Engineer: The surface this nanobody covers is a patch of helices and neighbouring loops on a bacterial gamma-glutamylcyclotransferase AIG2-like domain-containing protein.

The target sequence is: MQRLFVYGSLGPGRPNEHLMQKIGGQWQAASLRGRLLEKGWGAGMGFPGLAIDADGEEIHGHVFVSDRLAEHWPALDEFEGSEYRRVATRVTLADGAQVDAYVYALRD

The starting nanobody is: EVQLVESGGGLVQAGGSLRLSCVASGITSGLDRMAWYRQPPGNERDWVATIVRSYEFEADSVKGRFTVSRDNAKNTLYLQMNSLEPEDTATYYCWDMKRMIWGQGTLVTVSS

Predicted structure:
């Protein structure tokens, strides 16, 4: 899968975007259903963690699309750390299309 | 309070080397997600290198010349700069990606 939904500090214009810029890819506005919780290492800095929840609220972010994600998943997993896990989900693009993407969601 | 203090900057001839240090104080969990940036005179800060636990990344402009490393026992991030060029002249800053804090910077001047 060549897509990562980003809702935190890695996003466009956000403090850690340089890591995604080094990977190289394209951003598309997107959303998914879930809850943003005051958990995870970024929460105190204004970057709450995601719990995926089909009955939750609309969480706006961006999908990063890149053929190079496959070679960088281990580094991204290490960046997010043990408080998160990479999971497959469906996200809604700005035009209403639904696509498969990974997301880093809070670990139970 | 967490603080980052860079050191090791100075004047160096083109082709020379410098090793920058960034010492963190007030932390208890180490320097797992760190980066170096630089701000050339009159320009914006540019990303230089990143270390995420065991993974290291460098900007194309410094690849093969600069190496990022850390010593968590000393709470210190390093930037080894080799084969320096006048274009490397900048104030160098460390960035804690997790805590989202900057150091105060150390000036590197490379003369031809």
């Amino acid at each position: 899968m060549q897509r990562l939904f980003v809702y935190g500090s890695l996003g466009p214009g956000r403090p850690n975007e340089h890591l995604m810029q080094k990977i190289g890819g394209q951003w598309q506005a997107a959303s998914l259903r879930g809850r943003l919780l005051e958990k995870g290492w970024g929460a105190g800095m204004g970057f709450p963690g995601l719990a995926i929840d089909a009955d939750g609220e609309e969480i706006h972010g961006h999908v990063f699309v890149s053929d190079r994600l496959a070679e960088h998943w281990p580094a991204l997993d290490e960046f997010e750390g043990s408080e998160y896990r990479r999971v497959a989900t469906r996200v809604t693009l700005a035009d209403g299309a639904q696509v498969d993407a990974y997301v880093y969601a809070l670990r139970d | 309070e967490v603080q980052l203090v860079e050191s090791g900057g100075g004047l160096v001839q083109a082709g020379g080397s410098l090793r920058l240090s960034c010492v963190a104080s007030g932390i208890t969990s180490g320097l797992d997600r760190m980066a170096w940036y630089r701000q050339p005179p009159g320009n914006e800060r540019d990303w230089v290198a990143t270390i995420v636990r065991s993974y290291e990344f460098e900007a194309d402009s410094v690849k093969g010349r600069f190496t990022v490393s850390r010593d968590n026992a000393k709470n210190t991030l390093y930037l080894q700069m080799n084969s320096l060029e006048p274009e490397d002249t900048a104030t160098y800053y460390c960035w804690d990606m997790k805590r989202m804090i900057w150091g105060q910077g150390t000036l590197v001047t490379v003369s031809s």

How do they meet?

Analyst: The structures and binding effects here all come from computation, and none has been measured. Numbering is sequential along each chain, without an antibody scheme. The nanobody's CDR2 lies across helical target residues, including L19, K22, A75, E78 and F79, and CDR1 also touches F79. Framework residues meet target H18 and K22, while CDR3 reaches the target's loops at P15, N16, W41, M45 and F47.

Engineer: Each round mutates the binder and compares it with the best design so far, the reference. What does F57→R do in CDR2?

Analyst: It scores far below the starting design. The phenylalanine rests against target L19, K22, H72 and A75, and the arginine variant has no reliable predicted placement. Losing the ring and putting a positive charge near K22 are both plausible causes.

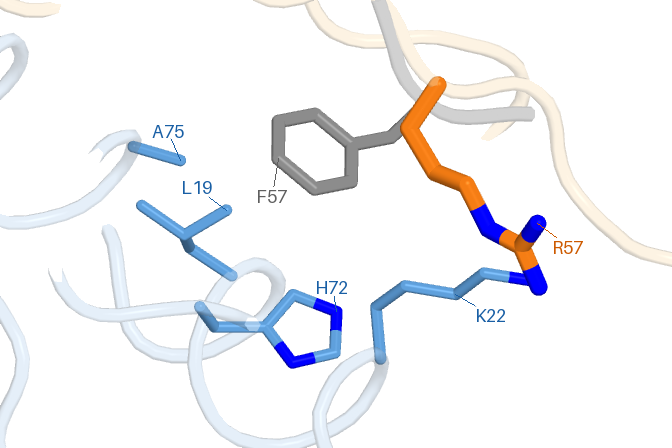
F57→R is overlaid on the earlier pose beside target L19, K22, H72 and A75, with the old side chain gray, the new one orange and target residues blue. These views use one predicted model apiece and draw its polar contacts as dashes; a bond that most other predictions lack is treated as absent in the text.

Engineer: And R99→F, in CDR3?

Analyst: It ranks worse, so the start remains the reference. Either side chain only grazes target M45, and the contacts don't explain the drop.

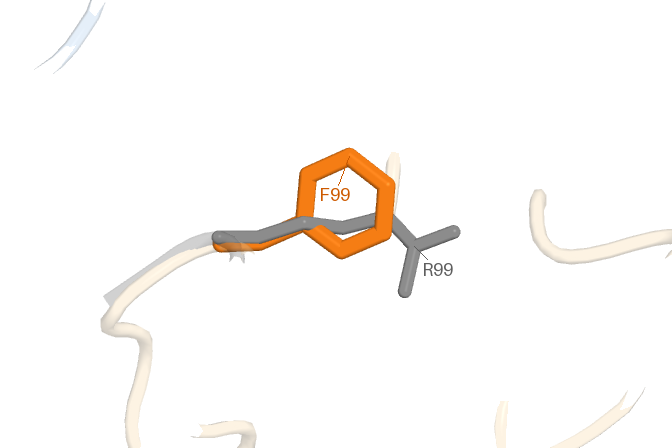
R99→F is shown with no target residue near enough to draw.

Engineer: What about E58→D, in CDR2?

Analyst: Computed binding goes up, and this becomes the reference. Both residues hydrogen-bond to target K22 through their backbone. The shorter acid may sit more comfortably here, though no new contact accounts for the gain.

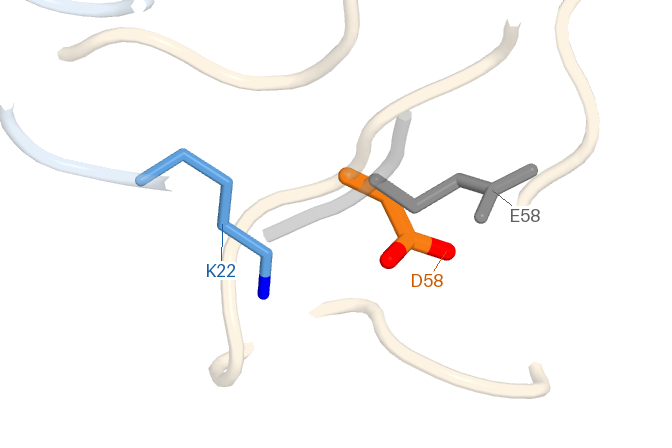
E58→D appears beside target K22.

Engineer: With D58 in place, how does M100→G fare in CDR3?

Analyst: It is predicted to weaken binding greatly. Methionine lies against target M45 and F47, whereas the glycine variant cannot be positioned with confidence. Removing the side chain probably costs a hydrophobic anchor and may also loosen the loop.

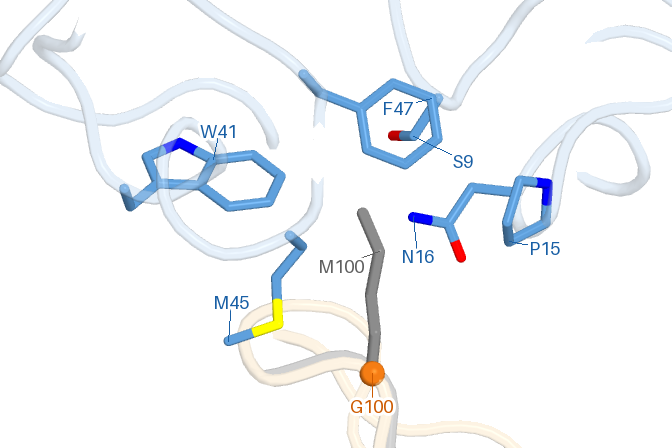
M100→G is overlaid on the earlier pose near target residues including W41, M45 and F47.

Engineer: What happens with R99→L next door?

Analyst: It ranks about level with the reference, and R99 stays. Leucine, like arginine, scarcely reaches target M45, so a hydrophobic side chain seems to have little to bury against.

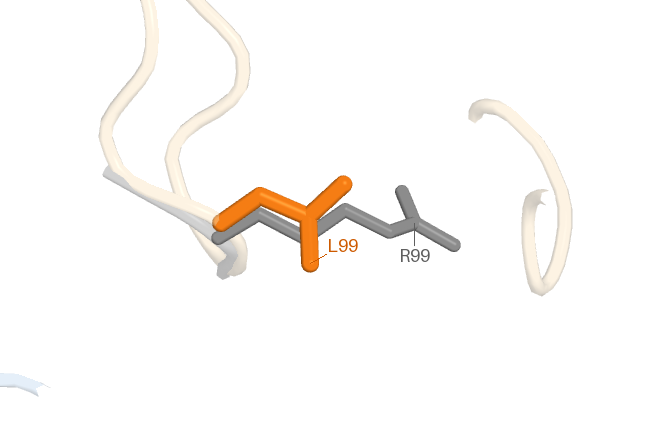
R99→L is shown without target residues, as none lies close enough.

Engineer: And Y55→D, in CDR2?

Analyst: That scores far below the reference. Tyrosine covers target P74, A75 and E78, and with aspartate no trustworthy binding arrangement emerges. A short acid likely leaves this helical surface exposed and may repel E78.

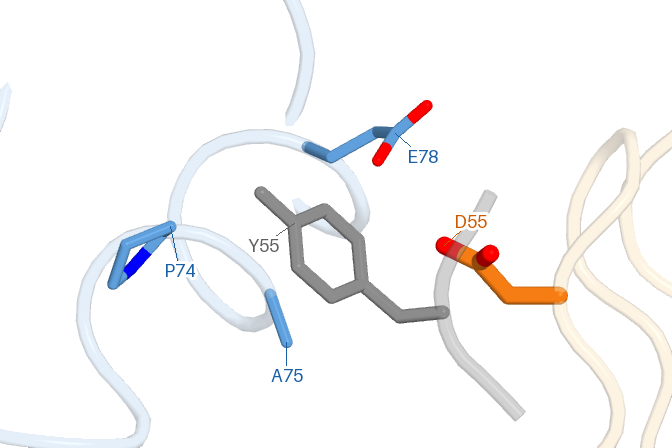
Y55→D is drawn with target P74, A75 and E78.

Engineer: How about T50→D in the same loop?

Analyst: It is predicted to impair binding. Aspartate keeps threonine's hydrogen bond to target H18 and adds a salt bridge to target K22. However, binder D60 loses its salt bridge to that lysine, and binder D58 loses its backbone bond to it. Target L19 also trades contact with binder F57 for binder M97. The new charge pair appears to displace more than it supplies.

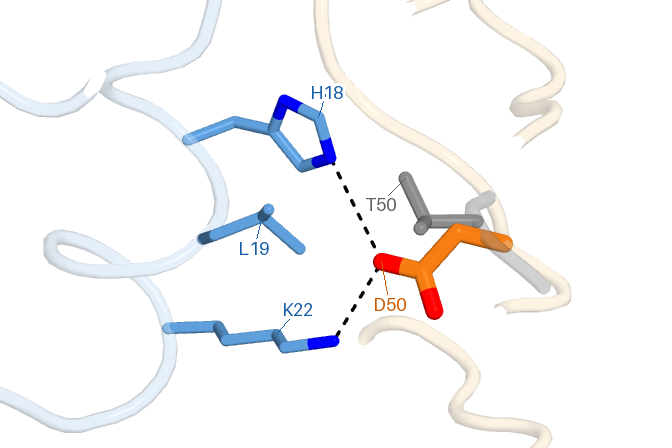
T50→D is shown among target H18, L19 and K22.

Engineer: What does A35→Y do in CDR1?

Analyst: Computed binding goes down sharply. Alanine only brushes target H18, and the tyrosine variant's placement is uncertain. With binder Y37, W47 and T50 already around that histidine, there may be no room for a large ring.

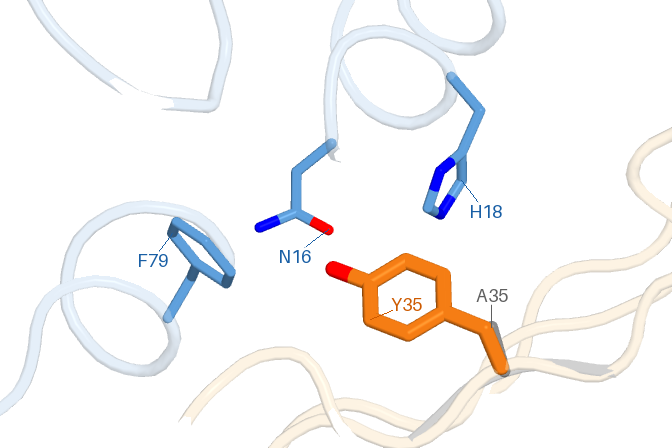
A35→Y is overlaid on the earlier pose beside target N16, H18 and F79.

Engineer: Back in CDR2, what about D58→Y?

Analyst: It ranks far worse, so D58 stays. The reference has a backbone hydrogen bond to target K22, while the variant yields no dependable complex. Tyrosine has the same backbone atoms, which suggests that side-chain size or charge matters, perhaps by shaping the loop.

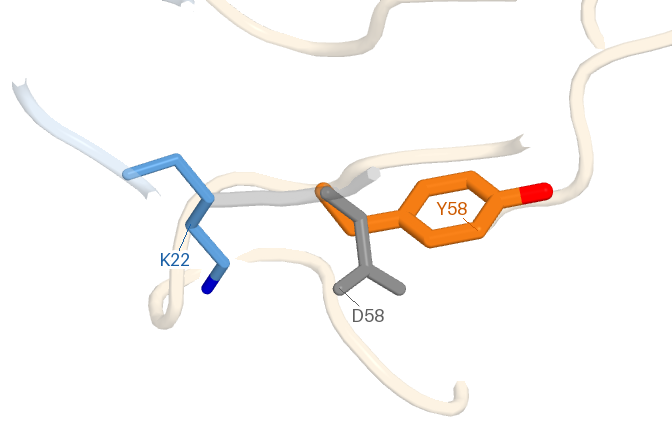
D58→Y appears next to target K22.

Engineer: And V52→I, also in CDR2?

Analyst: This is predicted to strengthen binding and is carried forward with D58. Valine touches target E78 and F79, and isoleucine keeps both while reaching target L19. Its extra carbon plausibly fills a small hydrophobic gap.

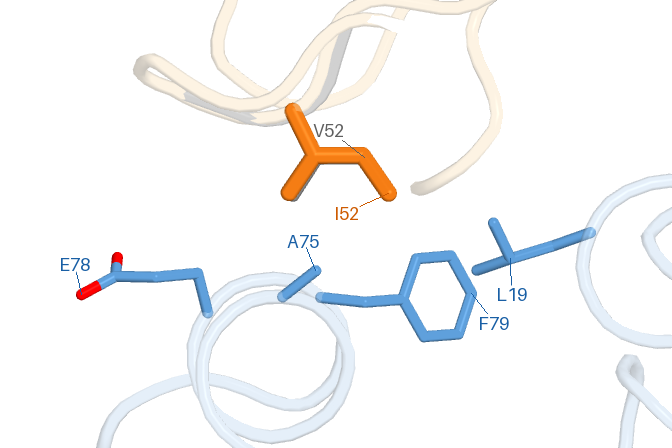
V52→I is drawn with target L19, A75, E78 and F79.

Engineer: How does R33→Y fare in CDR1?

Analyst: It scores above the reference and replaces it. Arginine lies against target F79 and hydrogen-bonds to its backbone, whereas tyrosine keeps only the packing. Binder K98 now bonds to that backbone and touches F79 too, and binder M100 gains target W41. The benefit may come from pairing aromatic rings while letting CDR3 settle closer.

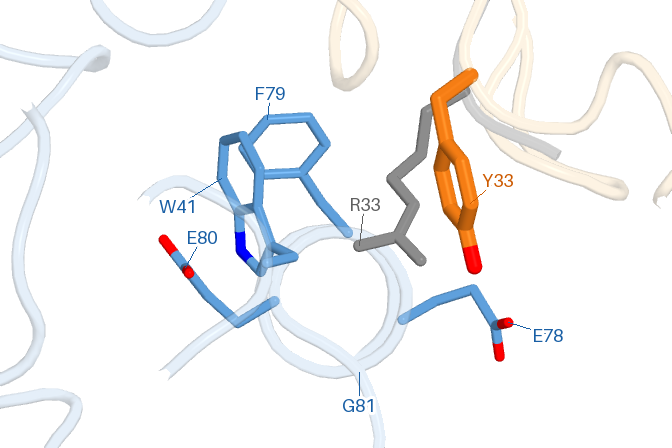
R33→Y is shown with target W41, E78, F79, E80 and G81.

Engineer: From that reference, what does Y33→M do?

Analyst: It is predicted to impair binding severely. Methionine still touches target F79, but binder K98 loses both interactions with that residue, and binder M100 loses target W41. Added packing between binder Y37 and target H18 apparently cannot compensate. Merely touching F79 seems insufficient at this position.

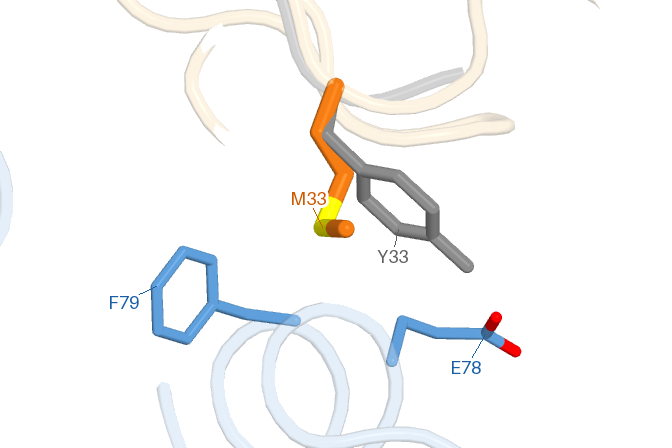
Y33→M appears beside target E78 and F79.

Engineer: And Y33→H?

Analyst: Computed binding is essentially unchanged, and Y33 stays. Histidine also rests on target F79, and the CDR3 contacts survive. Binder K98 adds packing with target E80 and a hydrogen bond to its backbone, while binder Y55 loses target E78. Set against arginine and methionine, this suggests that a flat ring is the useful feature.

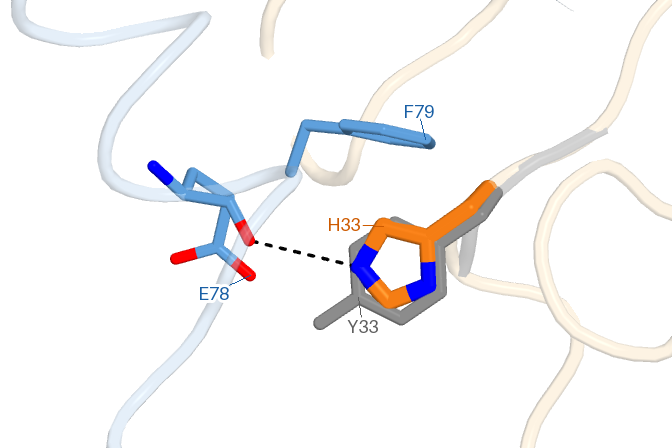
Y33→H appears beside target E78 and F79.

Engineer: What about Y55→R in CDR2?

Analyst: It ranks far worse. Arginine keeps tyrosine's contacts with target P74 and A75 and forms a salt bridge with target E78, but binder F57 loses target K22 and H72. Since either charge fares badly at position 55, the tyrosine ring probably provides a fit that charge pairing cannot replace.

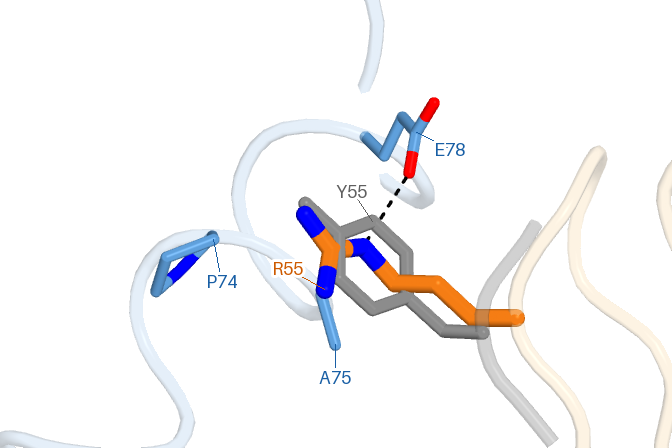
Y55→R is drawn with target P74, A75 and E78.

Engineer: How does I52→N do in that loop?

Analyst: Computed binding goes down steeply. Asparagine hardly meets target L19, E78 and F79, all of which isoleucine contacts. Binder R53 and S54 gain hydrogen bonds to E78, but R53 loses the salt bridge it has with E78 in the reference, and binder F57 loses target H72. The new polar bonds seem a poor exchange for nonpolar packing.

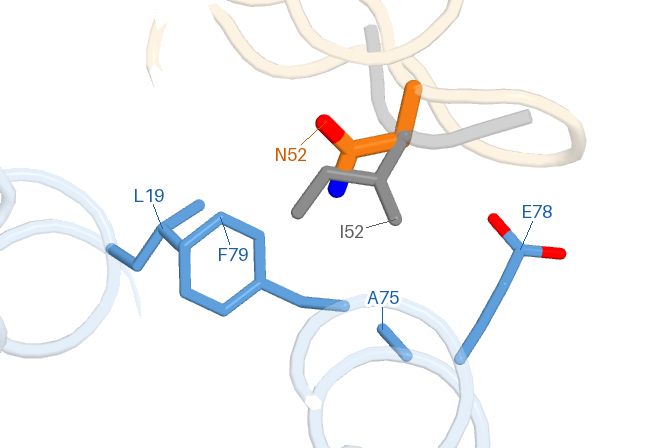
I52→N is shown among target L19, A75, E78 and F79.

Engineer: And I52→T?

Analyst: It too scores far below the reference. Threonine swaps isoleucine's packing for a hydrogen bond to target E78, with the same neighbouring gains and losses as asparagine. Threonine is shaped much like valine, which does pack here, so polarity is the likely problem.

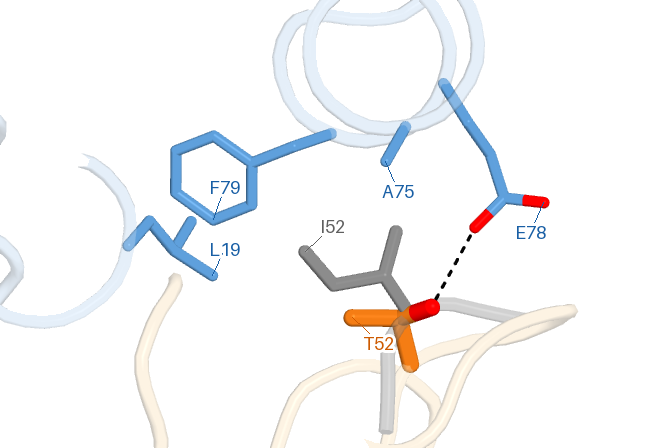
I52→T is shown among target L19, A75, E78 and F79.

Engineer: Where does that leave the design?

Analyst: The best design carries R33→Y/V52→I/E58→D. It ranks far better than the start, and its interface is predicted with confidence.

Its sequence is: EVQLVESGGGLVQAGGSLRLSCVASGITSGLDYMAWYRQPPGNERDWVATIIRSYEFDADSVKGRFTVSRDNAKNTLYLQMNSLEPEDTATYYCWDMKRMIWGQGTLVTVSS

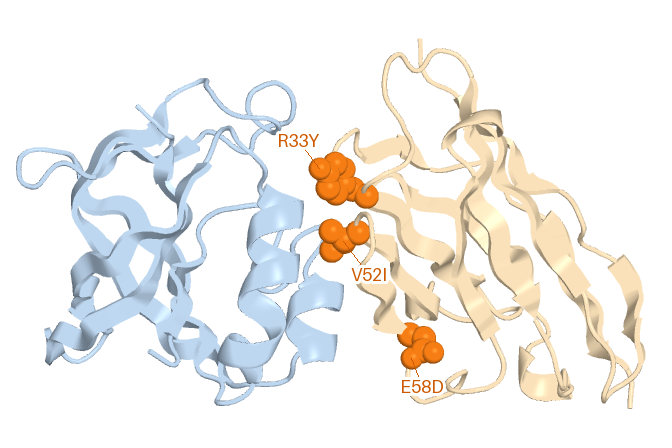
The whole final complex shows the target in pale blue and the binder in pale orange, with the side chains of R33→Y/V52→I/E58→D as orange spheres.

Engineer: What does this target want from a binder?

Analyst: The predictions favor nonpolar and aromatic cover over its helices. On the binder, that means isoleucine at 52 against target L19 and F79, tyrosine at 55 over target P74 and A75, and phenylalanine at 57 against target L19, K22 and H72. Binder position 33 does best with a ring beside target F79, either tyrosine or histidine. In CDR3, methionine at 100 appears to anchor the binder on target W41, M45 and F47, with binder K98 reaching target F79.

Around that core, they favor a short acid at binder position 58. The modelled interface also keeps binder D60 paired with target K22, binder Y37 and T50 bonded to target H18, and binder W95 and M97 bonded to target N16, although only T50 among these is varied.

The changes to avoid are polar side chains at binder position 52, charges replacing the rings at 55 and 57, bulk at 35 or 58, methionine at 33, glycine at 100, and an acid at 50 that competes for target K22. Neither hydrophobic replacement at binder position 99 helps. On this surface, a new salt bridge or hydrogen bond is not predicted to pay when it costs the packing around it.